# Side-chain replacements in a minibinder against a STAS/SEC14 domain-containing protein

The starting design is a 66-residue minibinder that rests two helices against a largely helical surface of its target, a STAS/SEC14 domain-containing protein from the PVC group of bacteria. All structures and binding changes described here come from computation, and none has been measured in the lab.

Target sequence: MPFNIEYDTDEDIIVSTFIGEITMTVVKEYLAALLPVLEETRCRKLLSDSRNGELKLSSIDILNFPKIAKASPLTENLKRAVLTKPGMSGYELYESISMTHGQNVKLFKTRAEAIAWLQADH

Starting design: SNHSREDSFSVREQLALYAKTYRRNERLLRAAQRAGGPGGRAAAAKARRLERIVRELRREVARMPD

A model of the two together, with the target as the first chain:
Amino acid sequence: MPFNIEYDTDEDIIVSTFIGEITMTVVKEYLAALLPVLEETRCRKLLSDSRNGELKLSSIDILNFPKIAKASPLTENLKRAVLTKPGMSGYELYESISMTHGQNVKLFKTRAEAIAWLQADH
Amino acid sequence: SNHSREDSFSVREQLALYAKTYRRNERLLRAAQRAGGPGGRAAAAKARRLERIVRELRREVARMPD
């Protein structure tokens, strides 16, 4: 499985962990799996741990991602922290295009900072 | 949104949109940077995001066949 999705009831955060190559096929499978978790938990805080994943999306795929997000469970009211490692390509463009389209997304290098941000009001 | 060949139209249309938006925000950014504070930092961050998007779109347009 290229991803795992768990709901942390104590933190009220959905934690998605990616391992290996993150292709467009993986993204589509992930969004399909994420939808029922969002519906069942009603959770609006998502931690995407991509530190052990490798983004395999082209720049064109990333630039077109807001169209895909609009048709997916990645709504504007979903607060999304993305954990990356230094030097991972594509994530800065992903953050830029997503934020420009009103998505509530931010990149972090540490889990502690990501959790603090997700738990912050406003 | 519909067919595979619309990707090239989408990229050029996006470039036109973001380049126009960036030029407008660049002027607002310079004014906000002189004012300073949290507003200036927010404007600078927005301008940097737009600049990154425009740079990548230009690269993709340059790679497209006619």
């Amino acid at each position: 499985m290229p991803f795992n999705i768990e709901y942390d009831t104590d933190e009220d955060i959905i934690v998605s962990t990616f391992i290996g190559e993150i292709t467009m096929t993986v993204v589509k499978e992930y969004l399909a799996a994420l939808l029922p978790v969002l519906e069942e938990t009603r959770c609006r805080k998502l931690l995407s741990d991509s530190r052990n994943g490798e983004l395999k999306l082209s720049s064109i795929d990333i630039l077109n991602f807001p169209k895909i997000a609009k048709a997916s469970p990645l709504t504007e009211n979903l607060k999304r922290a993305v954990l990356t490692k230094p030097g991972m390509s594509g994530y800065e463009l992903y953050e830029s295009i997503s934020m420009t389209h009103g998505q509530n997304v931010k990149l972090f290098k540490t889990r502690a900072e990501a959790i603090a941000w997700l738990q912050a009001d406003h | 949104s519909n067919h595979s060949r619309e990707d090239s139209f989408s990229v050029r249309e996006q470039l036109a949109l973001y380049a126009k938006t960036y030029r407008r925000n660049e002027r607002l950014l310079r004014a906000a940077q002189r004012a300073g504070g949290p507003g200036g930092r927010a404007a600078a961050a927005k301008a940097r995001r737009l600049e990154r998007i425009v740079r990548e779109l230009r690269r993709e347009v340059a790679r497209m066949p006619d």

On the binder's first helix, Gln14 hydrogen-bonds to target Asn64, while Tyr18 lies against target Ile97 and hydrogen-bonds to His101. On the second, Arg49 touches the target's Ser96 and Met99, and Arg52 lies along its Glu92 and Leu93, with a salt bridge to Glu92 and a hydrogen bond to Ser96. Binder Ile53 meets target Ser96, Ile97 and Thr100, and binder Glu56 hydrogen-bonds to target Ser59 and touches Leu93. The binder's Leu57 contacts target Leu63, and its Glu60 contacts target Ser59 and Ile60. Each step modifies the working design, meaning the best one so far, and is compared with it.

Step 1. Computationally, the binder carrying Y18F and E56I binds more favorably than the starting design. The pose shifts, and binder residue 18 leaves target Ile97 and His101 for Ile60 and Leu63. Binder Ile56 gives up the glutamate's hydrogen bond to target Ser59 and lies against Glu92 and Leu93. The binder's Gln14 trades its bond to target Asn64 for contact with Ile60, which binder Leu15 also reaches, and binder Tyr22 takes over target Ile97. Binder Arg49 and Arg52 lose their packing against target Ser96 and Leu93, respectively. A more hydrophobic face plausibly suits this surface, although neither replacement can be credited alone. Both are carried forward.

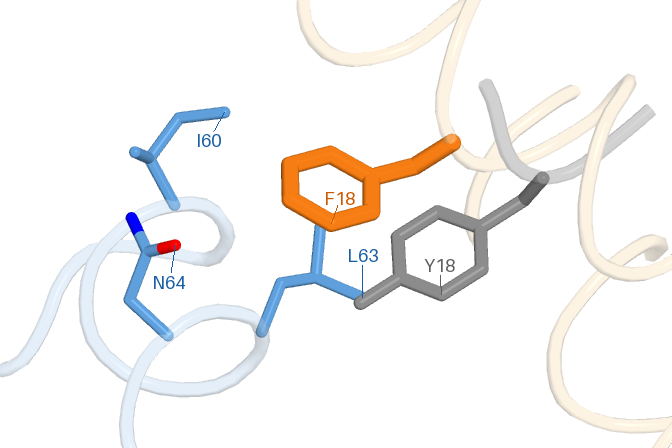
Y18F near target Ile60, Leu63 and Asn64, with the old binder laid onto the new pose, the old side chain in gray, the new one in orange and target residues in blue. The close-ups each come from a single predicted structure, whose polar contacts are dashed; a bond that most other predictions lack is treated as absent in the text.

Step 2. With L15I, predicted binding moves neither up nor down. Either side chain on the binder's first helix covers target Ile60, suggesting that this contact tolerates a change in branching. Binder Leu50 loses touch with target Thr100 at no evident cost. Leu15 is retained.

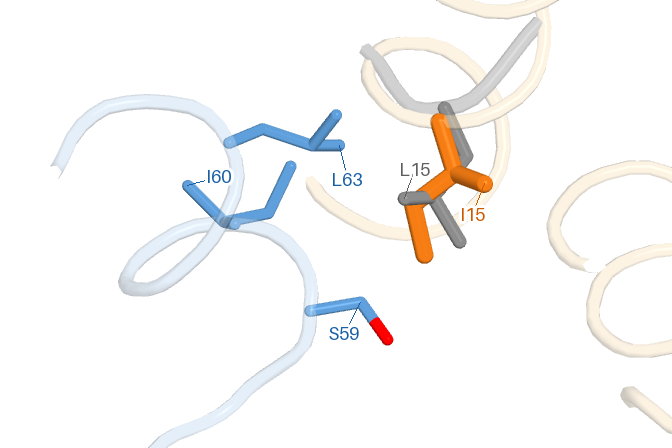
L15I with target Ser59, Ile60 and Leu63.

Step 3. Benchmarked against the working design, the R49A variant ranks far higher for predicted binding. The arginine touches only target Met99, whereas the alanine sits against both Ser96 and Met99. Binder Lys46 also reaches target Thr100, and binder Arg52 gains a hydrogen bond to target Ser96. Removing a long, charged side chain probably lets the second helix settle more snugly. R49A joins the working design.

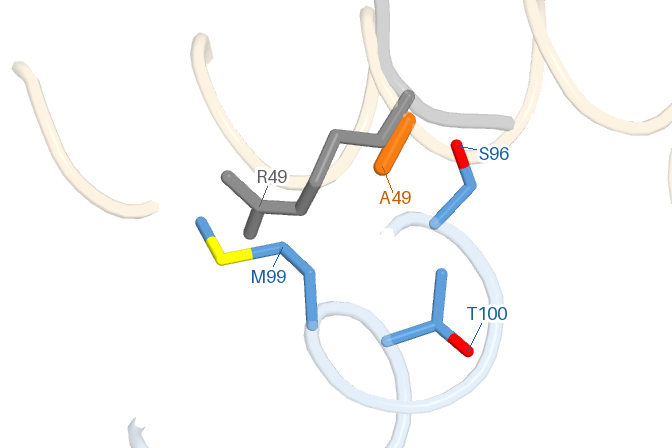
R49A with target Ser96, Met99 and Thr100.

Step 4. The variant with R52F and E60Q is predicted to bind about as well as the working design. Binder Phe52 exchanges the hydrogen bond to target Ser96 for packing against Glu92 and Ser96, while binder Gln60 preserves the bond to target Ser59. Binder Tyr22 gains target His101, but binder Ala49 loses target Met99, and binder Ile56 loses target Glu92 and Leu93. These gains and losses may cancel. Neither replacement is kept.

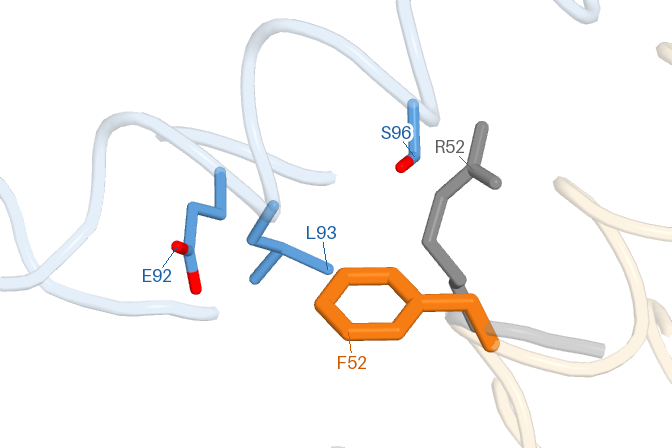
R52F with target Glu92, Leu93 and Ser96.

Step 5. Within the binder, the L57H change sharply decreases predicted affinity for the target. Leu57, on the second helix, bridges target Leu63 and Leu93. With histidine, the binder cannot be placed reliably, so its new contacts are unknown. A flat, polar ring presumably fits poorly between two leucines. Leu57 stays.

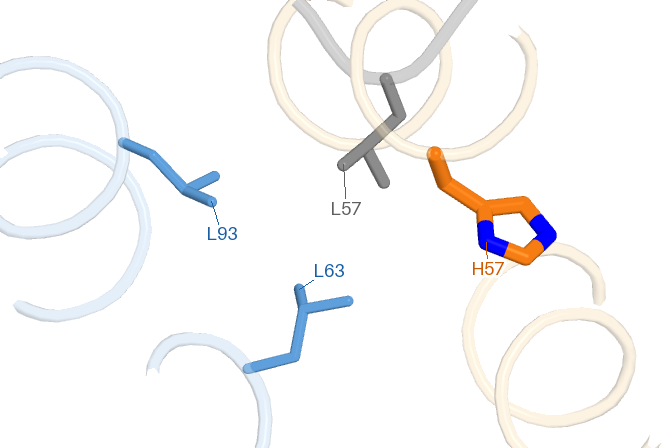
L57H with target Leu63 and Leu93.

Step 6. Together, K46E and E60Q are expected to disfavor complex formation. Binder Lys46 rests on target Thr100, which the shorter, oppositely charged glutamate only grazes. Binder Gln60 again keeps the hydrogen bond to target Ser59. The contacts and the even result of step 4 cast suspicion on K46E, but neither replacement is tested alone. Both are discarded.

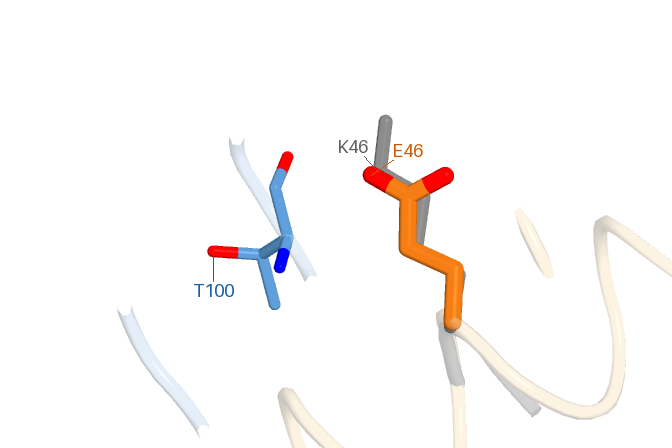
K46E with target Thr100.

Step 7. Computationally, the binder carrying I56H compares unfavorably with the working design. Binder Ile56 contacts target Glu92 and Leu93, and histidine retains only Leu93. The neighboring binder Leu57 also loses target Leu93, although binder Tyr22 gains target His101. The polar ring seems to disturb the hydrophobic packing around Leu93. Ile56 is retained.

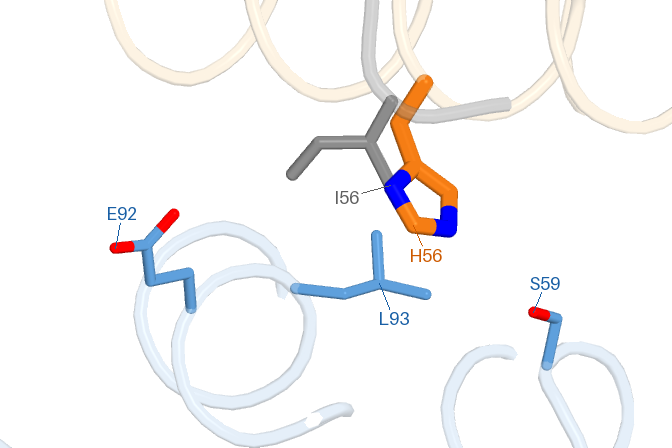
I56H with target Ser59, Glu92 and Leu93.

Step 8. For A45L, the trend in predicted binding is flat. Alanine and leucine at this second-helix position both merely brush target Met99. The site appears too peripheral for added hydrophobic bulk to help, and the working design keeps Ala45.

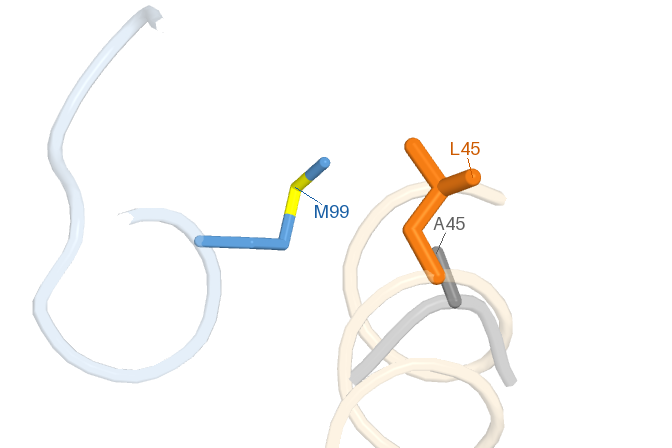
A45L with target Met99.

Step 9. Set against the working design, the E60L variant ranks lower for predicted binding. Binder Glu60 hydrogen-bonds to target Ser59, whereas leucine has no polar group to offer and hardly reaches the serine. Since glutamine preserves the bond, the useful feature is probably a hydrogen-bonding tip, with or without charge. Glu60 stays.

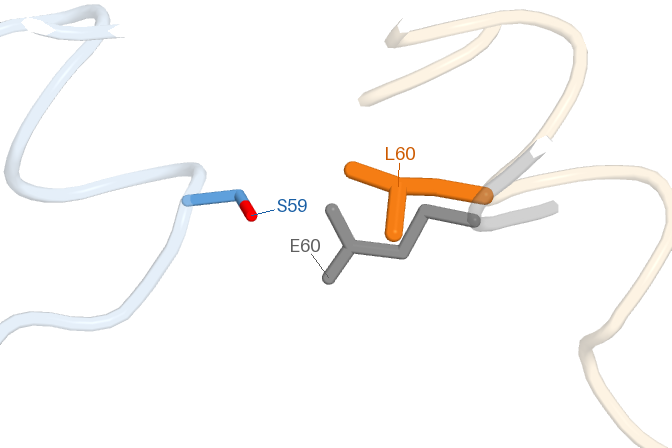
E60L with target Ser59.

Step 10. The L57M variant is modelled as a much weaker binder than the working design. Binder Met57 still touches target Leu63 but no longer contacts Leu93. Taken with the histidine result, this suggests that hydrophobicity alone is insufficient and that leucine's forked shape is what engages both target residues. The replacement is rejected.

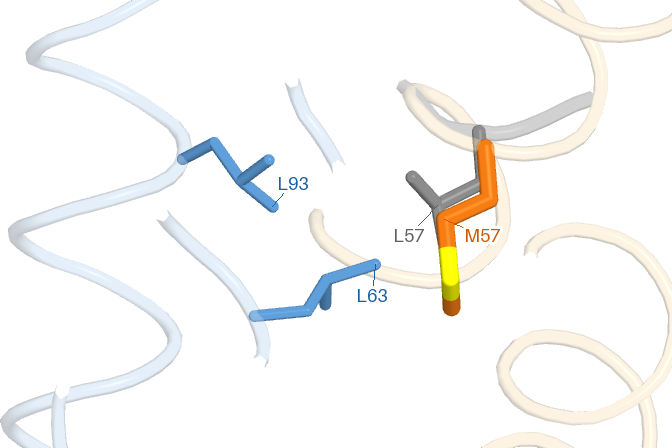
L57M with target Leu63 and Leu93.

Step 11. Within the binder, the L50K change has no clear effect on predicted affinity. Binder Leu50 lies against target Thr100, and lysine hydrogen-bonds to it instead. Threonine offers both a methyl and a hydroxyl group, which may explain why either kind of partner serves. Leu50 is retained.

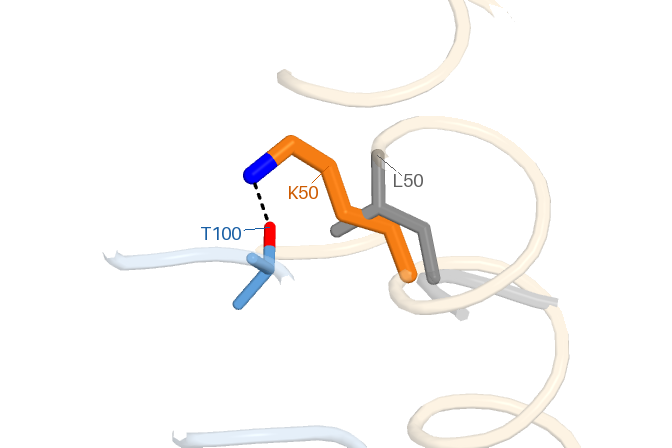
L50K with target Thr100.

Step 12. I53M is expected to make complex formation less favorable. Both side chains, in the middle of the binder's second helix, contact target Leu93, Ser96 and Ile97. Binder Leu15 and Tyr22 even gain target Ser59 and Leu63, respectively, so the contacts do not explain the decline. The compact isoleucine may simply fit better than a flexible methionine, and it stays.

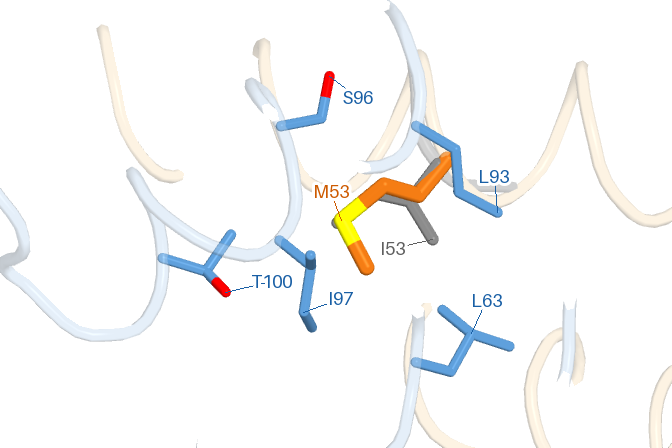
I53M with target Leu63, Leu93, Ser96, Ile97 and Thr100.

Step 13. Computationally, the binder carrying R52A binds comparably to the working design. The alanine loses the arginine's hydrogen bond to target Ser96 and is left with only marginal contact. In agreement with step 4, that bond appears dispensable, perhaps because water can satisfy the same groups. The working design keeps Arg52.

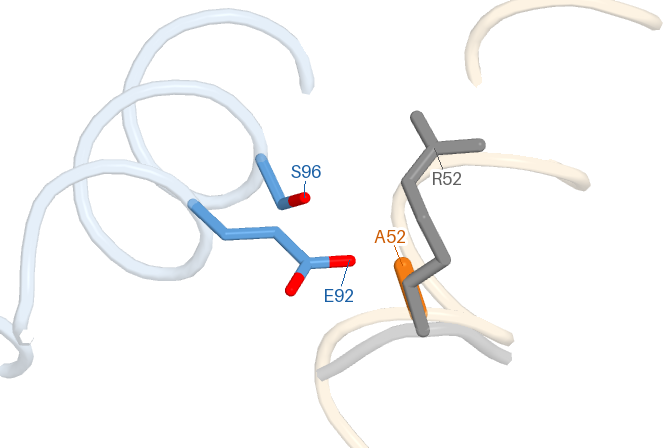
R52A with target Glu92 and Ser96.

Step 14. With A49S, predicted binding moves downward. Binder Ala49 nestles against target Ser96 and Met99, whereas serine only skims these residues and Thr100. Small size is apparently not enough, as the added hydroxyl finds no hydrogen-bond partner on the target. Ala49 is retained.

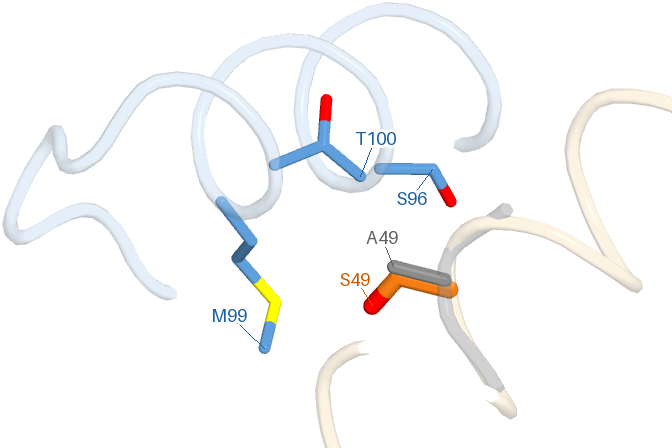
A49S with target Ser96, Met99 and Thr100.

Step 15. Benchmarked against the working design, the variant with L15R and E60F ranks far lower for predicted binding. No dependable arrangement of the complex emerges. One replacement puts a charge where binder Leu15 covers target Ile60, and the other puts a bulky ring where binder Glu60 bonds to target Ser59. Either could be responsible, and both are discarded.

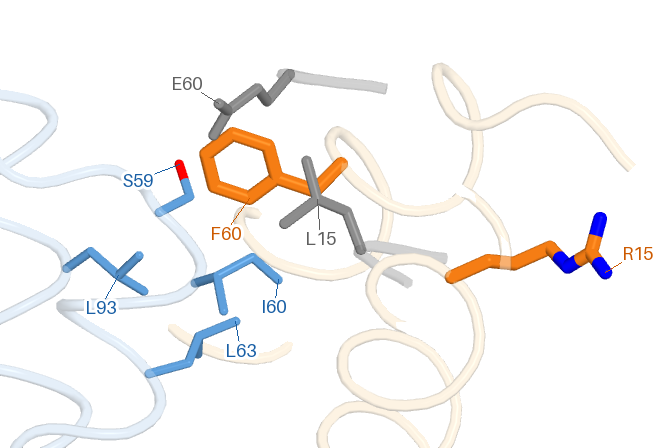
L15R and E60F with target Ser59, Ile60, Leu63 and Leu93.

Step 16. The F18K variant is predicted to be a stronger binder than the working design. Like phenylalanine, binder Lys18 lies against target Ile60 and Leu63, presumably through its hydrocarbon stem, with its charge free to face solvent. Binder Leu15 gains target Ser59, and binder Tyr22 gains target Leu63. The slimmer side chain may let the first helix seat better, but the same two gains accompany the decline in step 12 and cannot by themselves explain the result. F18K is carried forward.

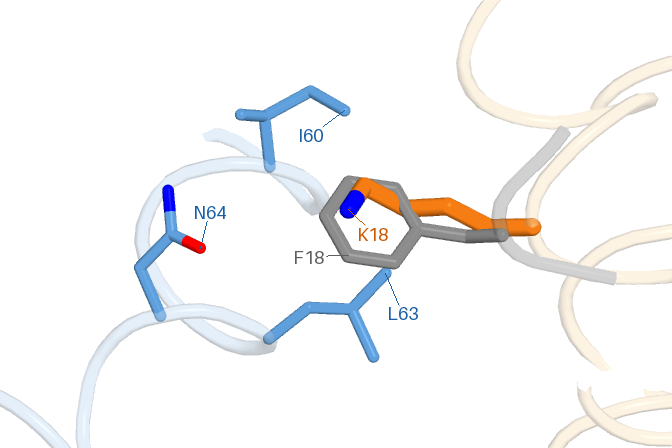
F18K with target Ile60, Leu63 and Asn64.

Step 17. Within the binder, the paired changes A49L and L50M decrease predicted affinity. Binder Leu49 keeps target Met99 but loses Ser96, and binder Met50 makes only glancing contact with target Thr100. Binder Lys18 also loses target Ile60, and a new salt bridge from binder Arg59 to target Glu92 does not compensate. Renewed bulk at position 49 would be consistent with step 3, although the two effects are not separated. Neither replacement is kept.

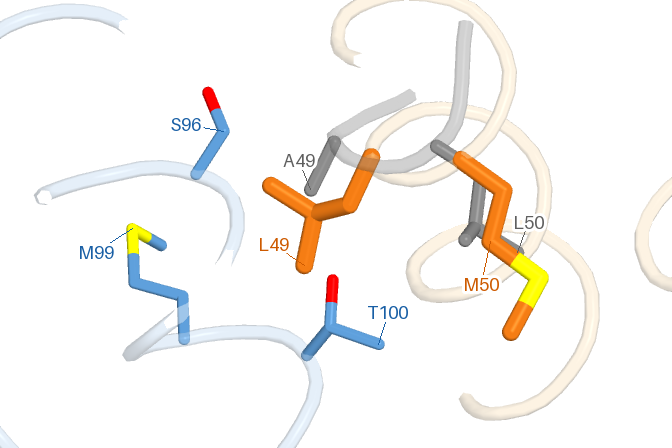
A49L and L50M with target Ser96, Met99 and Thr100.

The best design overall is the one from step 16, which differs from the start by Y18K, R49A and E56I. Its predicted binding is far better than that of the starting design, and its interface is modelled with confidence.

Final design: SNHSREDSFSVREQLALKAKTYRRNERLLRAAQRAGGPGGRAAAAKARALERIVRILRREVARMPD

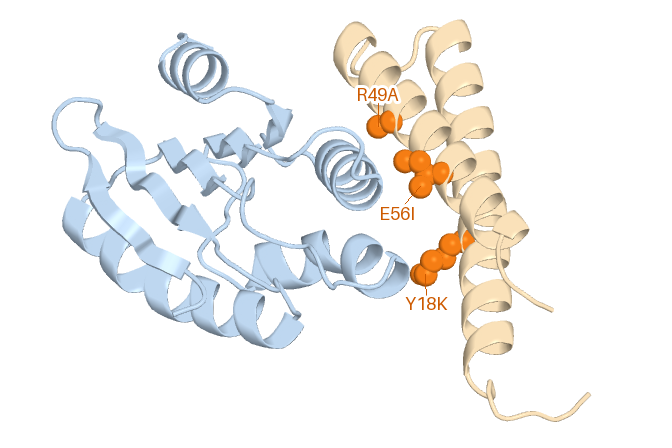
The whole final complex, with the target in pale blue, the binder in pale orange and the side chains that differ from the start as orange spheres.

Against this target, the predictions favor a core of branched hydrophobic side chains on the binder's second helix. Leu57 bridges target Leu63 and Leu93 and is the most sensitive position tested singly. Binder Ile53 covers target Leu93, Ser96 and Ile97, and binder Ile56 adds contact with target Glu92 and Leu93. Binder position 49 does best with a small, nonpolar alanine facing target Ser96 and Met99, and position 60 with a hydrogen-bond partner for target Ser59.

On the binder's first helix, the predictions favor leucine or isoleucine at 15 against target Ile60, and lysine over phenylalanine at 18 across target Ile60 and Leu63. Binder Tyr22, never varied, covers target Leu63 and Ile97. Positions 45, 50 and 52 of the binder each tolerate a quite different side chain.

The predictions argue against methionine at binder positions 53 and 57, histidine at 56 and 57, arginine or serine at 49, and leucine at 60. They also disfavor the pairs K46E with E60Q, L15R with E60F, and A49L with L50M, without establishing which member of each is responsible.